Scientist: What surface of bacterial riboflavin kinase does this 73-residue minibinder cover?

The target is: MKIRNVVIEGRNKGEKIGFPTINLKIEDKAKNILEAGVYSGMVFWDGNSKKAGIFIRPDKEMLEAHILGFYGNLRGKTVEVEIGKKIREAINFSSDEELISQIGRDIEKITTIK

The starting binder is: QKEYSYAELLAIMSEIPYLFKEVRELMEEKGASEDERRYFEELAKKYGNLPDEKSVEELAEILKEMIKYFESQ

A model of the two together, with the target as the first chain:
């Protein structure tokens, strides 16, 4: 499934330390189709394509992603996000250690899927 | 407590292996002291056991500073 929208401003905390993310509003029509969770996928912009890790928040208002190995700023640009294989459900973590461990496993799965 | 969104923490963590690779390559190209090599090896050990978001951020920042340092050599 592909989502096309304008990259909007997120929290910017990761960007300030050199690890940018992209944030897309999920339109109401897509909310009925999409499931919250962590996904692998692809992002397309200006003739480029790169693998990404994708997070669809439980409220389905936002799609958040990091384009692997990409450090540029796409804010204000229209991109297409191809949502691929679901890695897992969204979950709440009680500790940082659990969160970091799970993200490590997410990355392994995302980078293995081709 | 919660410093980063999921995507932000994913971004930092997914790029750390590339930062290690770049430091290693620069150390080989520019030369590194015994102390610098030992410090790098200790960072690699810490990477296997990061306890919180702050430690993930700190490791990434240290590796980026090492890249700048060796590039200037």
């Amino acid at each position: 499934m592909k989502i096309r929208n304008v990259v909007i401003e997120g929290r910017n905390k990761g960007e300030k330390i050199g690890f940018p993310t992209i944030n897309l509003k999920i339109e109401d029509k897509a909310k009925n189709i999409l499931e919250a969770g962590v996904y692998s996928g692809m992002v397309f912009w200006d003739g480029n394509s790169k693998k990404a890790g994708i997070f669809i928040r439980p409220d389905k208002e936002m799609l958040e992603a990091h384009i692997l190995g990409f450090y540029g700023n796409l804010r204000g640009k229209t991109v297409e996000v191809e949502i691929g294989k679901k890695i897992r459900e969204a979950i709440n973590f009680s500790s940082d250690e659990e969160l970091i461990s799970q993200i490590g496993r997410d990355i392994e799965k995302i980078t293995t899927i081709k | 407590q919660k410093e980063y969104s999921y995507a932000e923490l994913l971004a930092i963590m997914s790029e750390i292996p590339y930062l290690f690779k770049e430091v290693r390559e620069l150390m080989e190209e520019k030369g590194a002291s015994e102390d610098e090599r030992r410090y790098f090896e200790e960072l690699a050990k810490k990477y296997g056991n990061l306890p919180d978001e702050k430690s993930v951020e700190e490791l990434a920042e240290i590796l980026k500073e090492m890249i700048k340092y060796f590039e200037s050599q």

Colleague: Its first helix lies between a target loop bearing Ile17 and Phe19 and a hydrophobic helix face bearing Leu99, Ile100, Ile103 and Ile107, over strands carrying Gly53, Phe55 and His66. Every structure, gain, loss and tie here is computed rather than measured.

Scientist: Round one is Glu3Arg/Ala11Ser. Binder Glu3 bonds to target Arg11 and Lys13, while Ala11 rests against target Phe19 and His66.

Colleague: It is inferior by the score to the start, our incumbent. Arg3 has no stable partner and Ser11 loses Phe19. Charge repulsion or added polarity could be responsible.

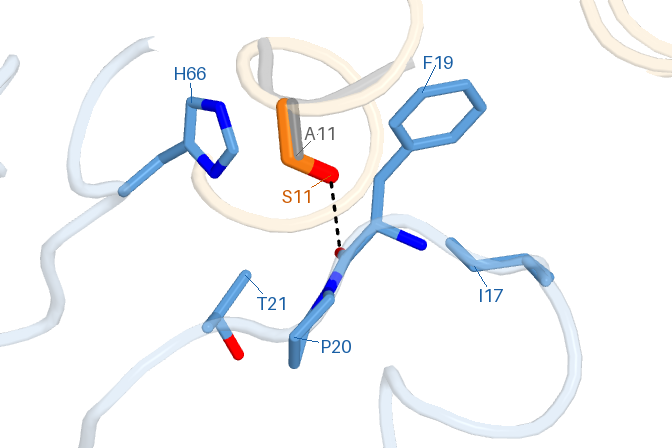
Ala11Ser near target Phe19 and His66, with the old side chain gray, the new orange and target residues blue. In every panel, a dashed line is a polar contact in that particular model; only those that persist from model to model count as bonds in the text.

Scientist: What about Leu9Tyr/Ser14Val? Leu9 meets target Leu99 and Ile103, and Ser14 meets target Ile107.

Colleague: That is far inferior, with no reliable placement of the binder. Tyrosine may crowd the target helix, though valine could contribute.

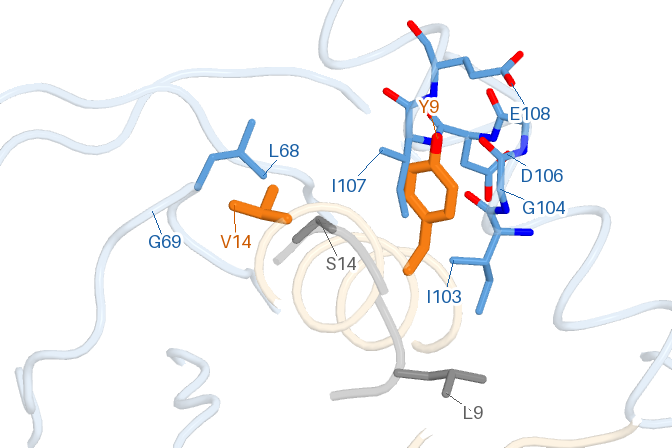
Leu9Tyr/Ser14Val overlaid on the incumbent's pose, near target Ile103 and Ile107.

Scientist: Glu3Ile/Lys64Asn replaces the salt bridge to target Lys13, and a lysine touching target Phe19 and the Ile17 backbone.

Colleague: The score is about level, so the incumbent stays. Ile3 makes a backbone hydrogen bond with Lys13, and Asn64 only grazes the loop. Neither original side chain seems essential.

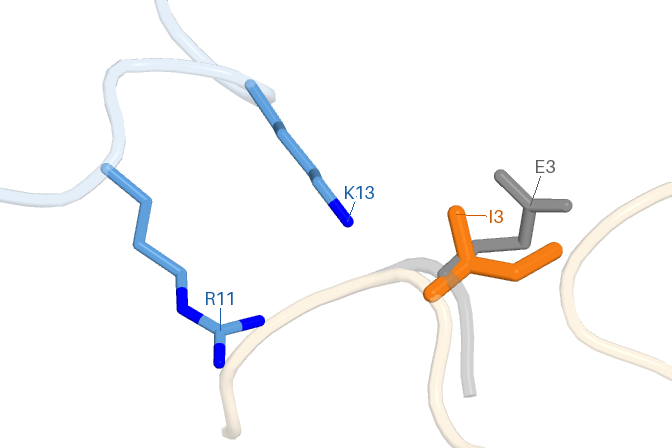
Glu3Ile beside target Arg11 and Lys13.

Scientist: And Glu8Gln/Asp52His? Glu8 hydrogen-bonds to the target backbone at Lys13 and Gly14, and Asp52 touches target Asp96.

Colleague: By the score, it is inferior. Gln8 lies against target Asn12 and Gly14 without those bonds, and His52 makes little contact. Glutamate may suit that backbone better, but neither mutation is isolated.

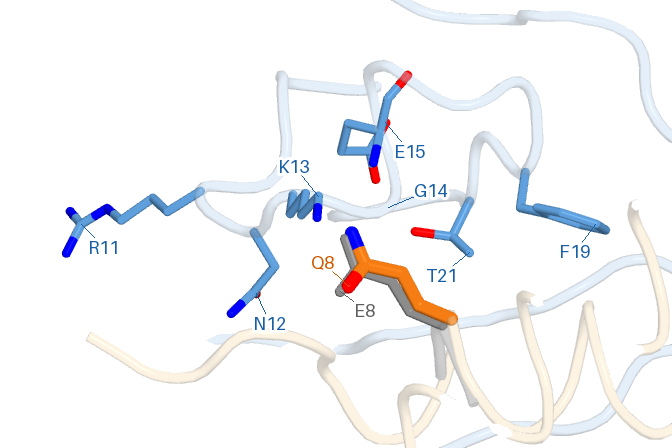
Glu8Gln near target Asn12, Lys13 and Gly14.

Scientist: Next is Glu15Asn/Tyr18Asp. Glu15 touches target Phe19 and hydrogen-bonds to target His66, Gly69 and Tyr71; Tyr18 has no regular partner.

Colleague: This is superior by the score and becomes the incumbent. Asn15 keeps Phe19 and Tyr71, and binder residues 6 and 7 gain backbone hydrogen bonds with target Glu64. The shorter side chain may let the helix settle, though Asp18 could matter too.

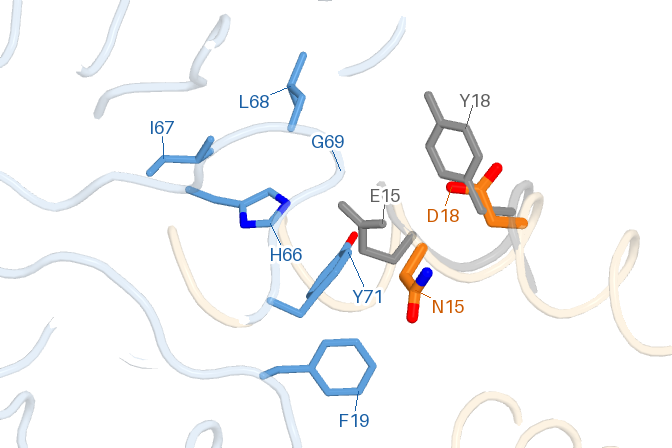
Glu15Asn/Tyr18Asp with target Phe19, His66 and Tyr71.

Scientist: How does Tyr6Leu/Leu10Ser fare? Tyr6 contacts target Val38, Phe55, Ile103 and Asp106, and Leu10 contacts target Gly53, His66 and Ile107.

Colleague: It scores as far inferior, and its position becomes uncertain. Shrinking both side chains probably leaves hydrophobic space unfilled, and leucine lacks tyrosine's hydrogen-bonding hydroxyl.

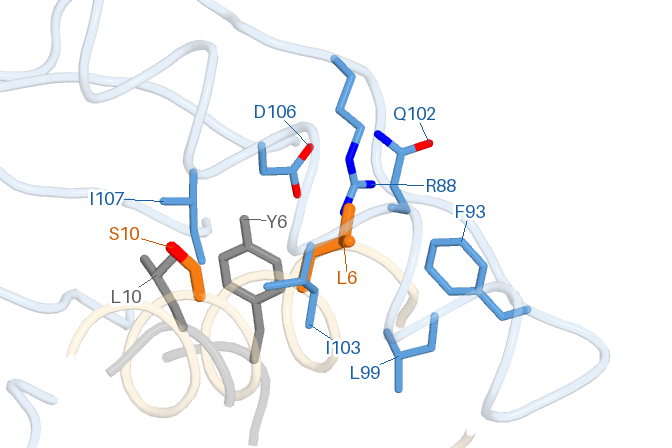
Tyr6Leu/Leu10Ser overlaid on the incumbent's pose, near target Ile103, Asp106 and Ile107.

Scientist: Glu41Ile/Asp52Ala changes a second-helix residue without steady target contact, and the loop residue against target Asp96.

Colleague: The result is far inferior. Ile41 remains unengaged, Ala52 only brushes the target, and binder Tyr4 loses target Gly14 and Ile17. These contacts hardly explain so large a drop.

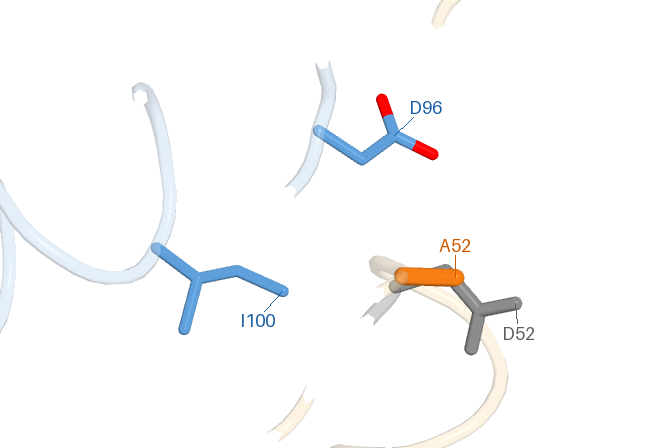
Asp52Ala beside target Asp96 and Ile100.

Scientist: Round eight is Asn15Trp/Lys64Phe. Both old residues touch target Phe19, with hydrogen bonds to target Tyr71 and Ile17 respectively.

Colleague: Far inferior by the score. Trp15 reaches Ile17, Phe19 and Tyr71, but Phe64 disengages and both bonds disappear. Aromatic bulk seems a poor substitute for those polar contacts.

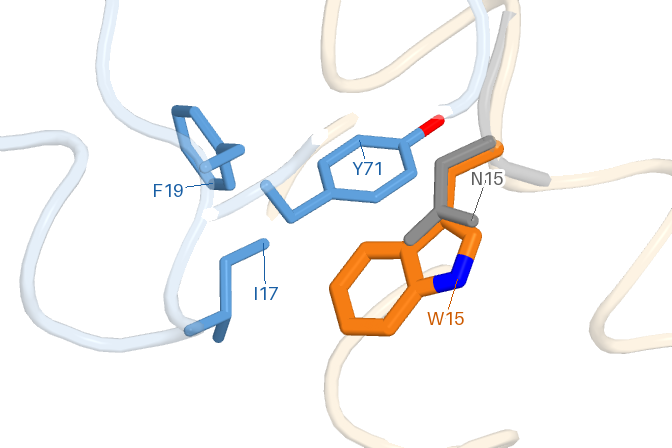
Asn15Trp among target Ile17, Phe19 and Tyr71.

Scientist: And Tyr6His/Glu8His/Ser14Ile? Tyr6 sits against target Phe55, Glu8 bonds to target Gly14, and Ser14 now bonds to target His66 and Tyr71.

Colleague: That variant is far inferior and has no dependable pose. Histidine may fill the tyrosine's site poorly, and isoleucine removes a hydroxyl, but the effects cannot be separated.

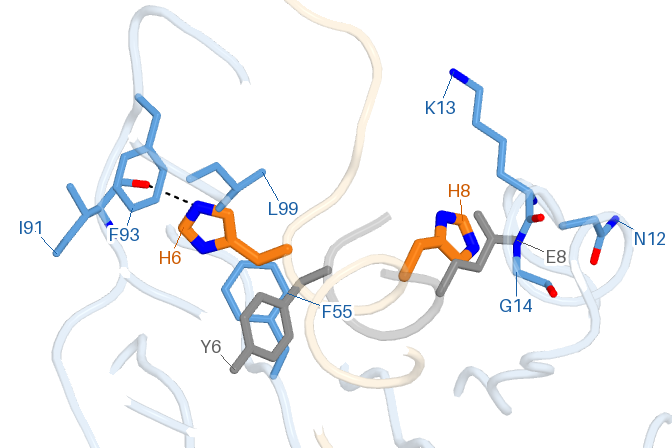
Tyr6His/Glu8His near target Lys13, Gly14 and Phe55.

Scientist: Then comes Glu3Asn/Leu9Asp/Leu50Lys. Glu3 pairs with target Lys13, Leu9 covers target Leu99, Ile100 and Ile103, and Leu50 skims Ile100.

Colleague: By the score it is far inferior, with no trustworthy arrangement. Burying Asp9's charge against hydrophobic side chains is a plausible cause.

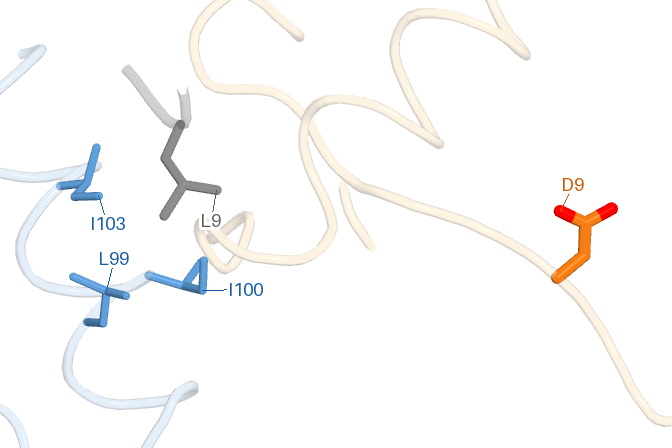
Leu9Asp overlaid on the incumbent's pose, near target Leu99, Ile100 and Ile103.

Scientist: What of Ala11Val/Ala60Lys? Both alanines touch target Phe19, and Ala11 also meets target His66 and Tyr71.

Colleague: It comes out far inferior, and the binder cannot be placed with confidence. One or both sites may lack room for a larger residue.

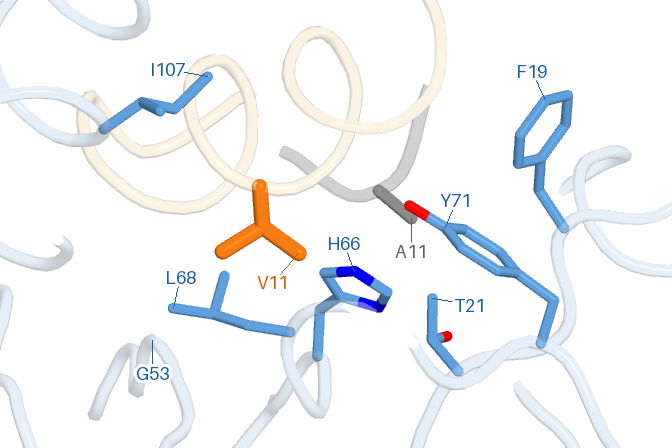
Ala11Val overlaid on the incumbent's pose, near target Phe19, His66 and Tyr71.

Scientist: Round twelve is Ser5Thr/Ala7Met/Leu10Phe. Ser5 grazes target Glu64, Ala7 meets target Thr21, Glu64 and Ala65, and Leu10 meets target Gly53, His66 and Ile107.

Colleague: It is superior by the score, so all three join the incumbent. Thr5 touches target Arg11 and hydrogen-bonds to Glu64. Met7 adds target Gly53, Ile54 and His66, while Phe10 adds target Ile103, Asp106 and Ile110. The larger hydrophobic residues probably fill spare room between strands and helix, though the credit belongs to the set.

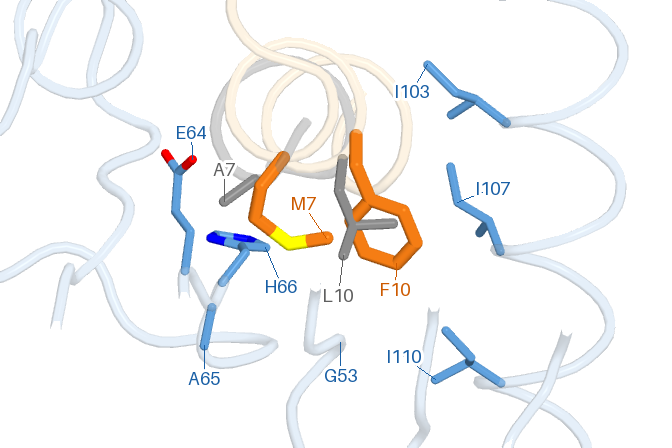
Ala7Met/Leu10Phe with target Gly53, His66, Ile103 and Ile110.

Scientist: How about Ser14His/Leu59Val? Ser14 touches target Ile107, and Leu59 has no lasting target contact.

Colleague: The score is essentially unchanged, and neither is kept. His14 adds target Leu68, while binder Lys64 loses target Phe19. Histidine appears to be tolerated here.

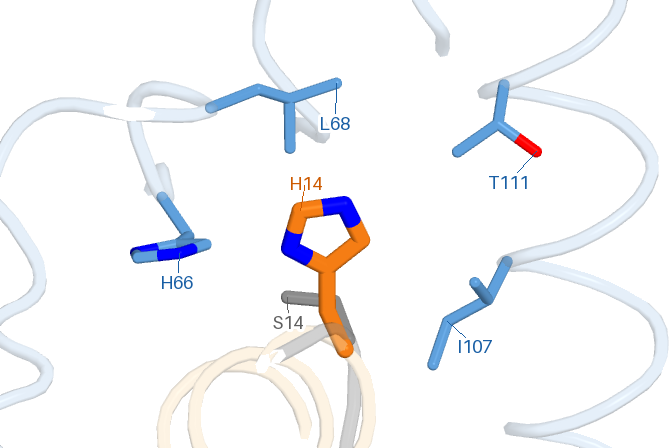
Ser14His near target Leu68 and Ile107.

Scientist: Met7Phe/Leu9Met alters the methionine on the target strands and the leucine against target Leu99 and Ile103.

Colleague: That pair is far inferior. Phe7 gains target Phe55, but binder Tyr6 loses both it and target Val38, and Met9 loses Leu99. The rigid ring may displace its neighbor, so a new contact can cost established ones.

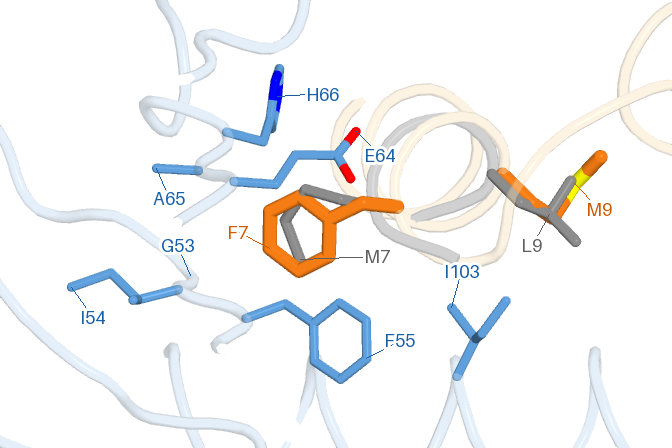
Met7Phe/Leu9Met with target Phe55, His66 and Ile103.

Scientist: And Glu3Gly/Ser14His, at the contacts with target Arg11, Lys13 and Ile107?

Colleague: Roughly a tie, leaving the incumbent in place. Gly3 makes backbone hydrogen bonds with Arg11 and Lys13, and His14 again reaches target Leu68. The salt bridge looks dispensable when backbone bonding remains.

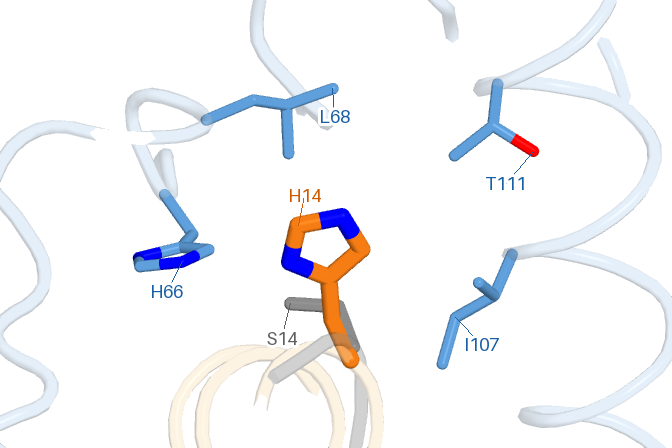
Ser14His beside target His66, Leu68 and Ile107.

Scientist: Next is Asp52Glu/Glu53Arg/Ala60Val. Both acids sit by target Asp96, and Ala60 lightly brushes target Phe19.

Colleague: The score rates it inferior. Arg53 forms a salt bridge with Asp96 and Val60 meets target Ile17, yet binder Glu3 loses its bridge to target Lys13. The contacts give no clear cause; valine's bulk might shift the binder.

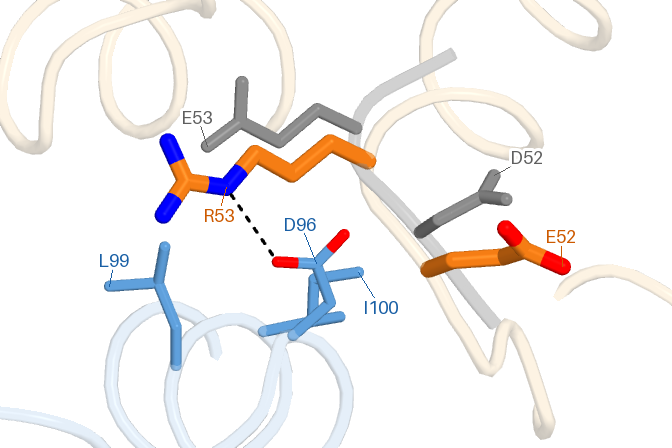
Asp52Glu/Glu53Arg near target Asp96 and Leu99.

Scientist: What about Ser14His/Pro17Ile/Lys21Arg? Of these, only Ser14 has a steady partner, target Ile107.

Colleague: It scores about even and is not carried forward. His14 adds target Leu68, the binder's new Ile17 scarcely reaches Ile107, and Arg21 stays free. This stretch seems to offer little extra grip.

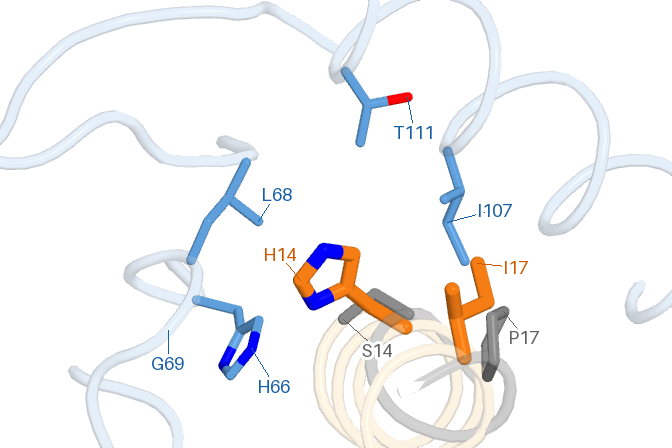
Ser14His/Pro17Ile with target Leu68 and Ile107.

Scientist: And Thr5Tyr/Pro51Trp/Glu61Phe? Thr5 contacts target Arg11 and Glu64, Pro51 skims the target helix near Glu97, and Glu61 touches target Ile17.

Colleague: It is inferior by the score. Trp51 bonds backbone to backbone with Glu97, but Tyr5 loses the Glu64 bond, Phe61 loses contact, and binder Glu3 releases target Arg11 and Lys13. A loosened N-terminal segment may outweigh the gain.

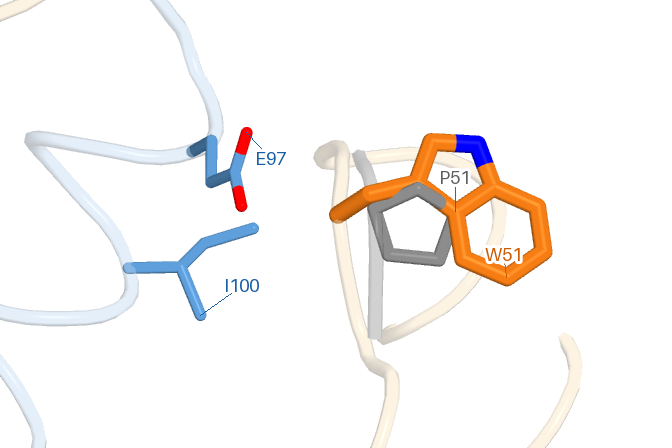
Pro51Trp beside target Glu97 and Ile100.

Scientist: Which design is best overall?

Colleague: The one carrying Ser5Thr/Ala7Met/Leu10Phe/Glu15Asn/Tyr18Asp. It is far superior to the start by the score, with a confidently predicted interface.

Its sequence is: QKEYTYMELFAIMSNIPDLFKEVRELMEEKGASEDERRYFEELAKKYGNLPDEKSVEELAEILKEMIKYFESQ

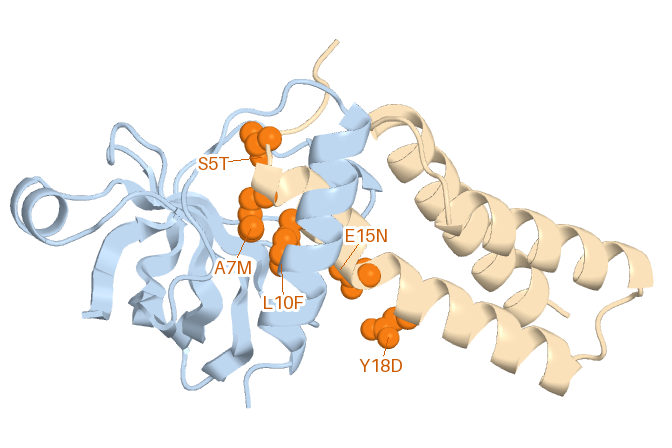
The whole final complex, with the target pale blue, the binder pale orange and side chains that differ from the start as orange spheres.

Scientist: So what does this target want from a binder?

Colleague: The predictions favor a first helix with closely fitted hydrophobic side chains: Tyr6 against target Val38 and Phe55, flexible Met7 on the strands, Leu9 against the target helix, and Phe10 spanning strands and helix. Around them, they favor small Ala11 by target Phe19 and compact polar residues, Thr5 at target Glu64 and Asn15 at target His66 and Tyr71. Binder position 3 tolerates isoleucine or glycine, and position 14 tolerates histidine.

They disfavor variants that shrink binder positions 6 and 10, put phenylalanine at 7, replace Leu9 or Asp52, enlarge Ala11 or Ala60, put valine or isoleucine at 14, or place large aromatics at 5 or 15. Because the mutations come in groups, each single-position preference remains an inference.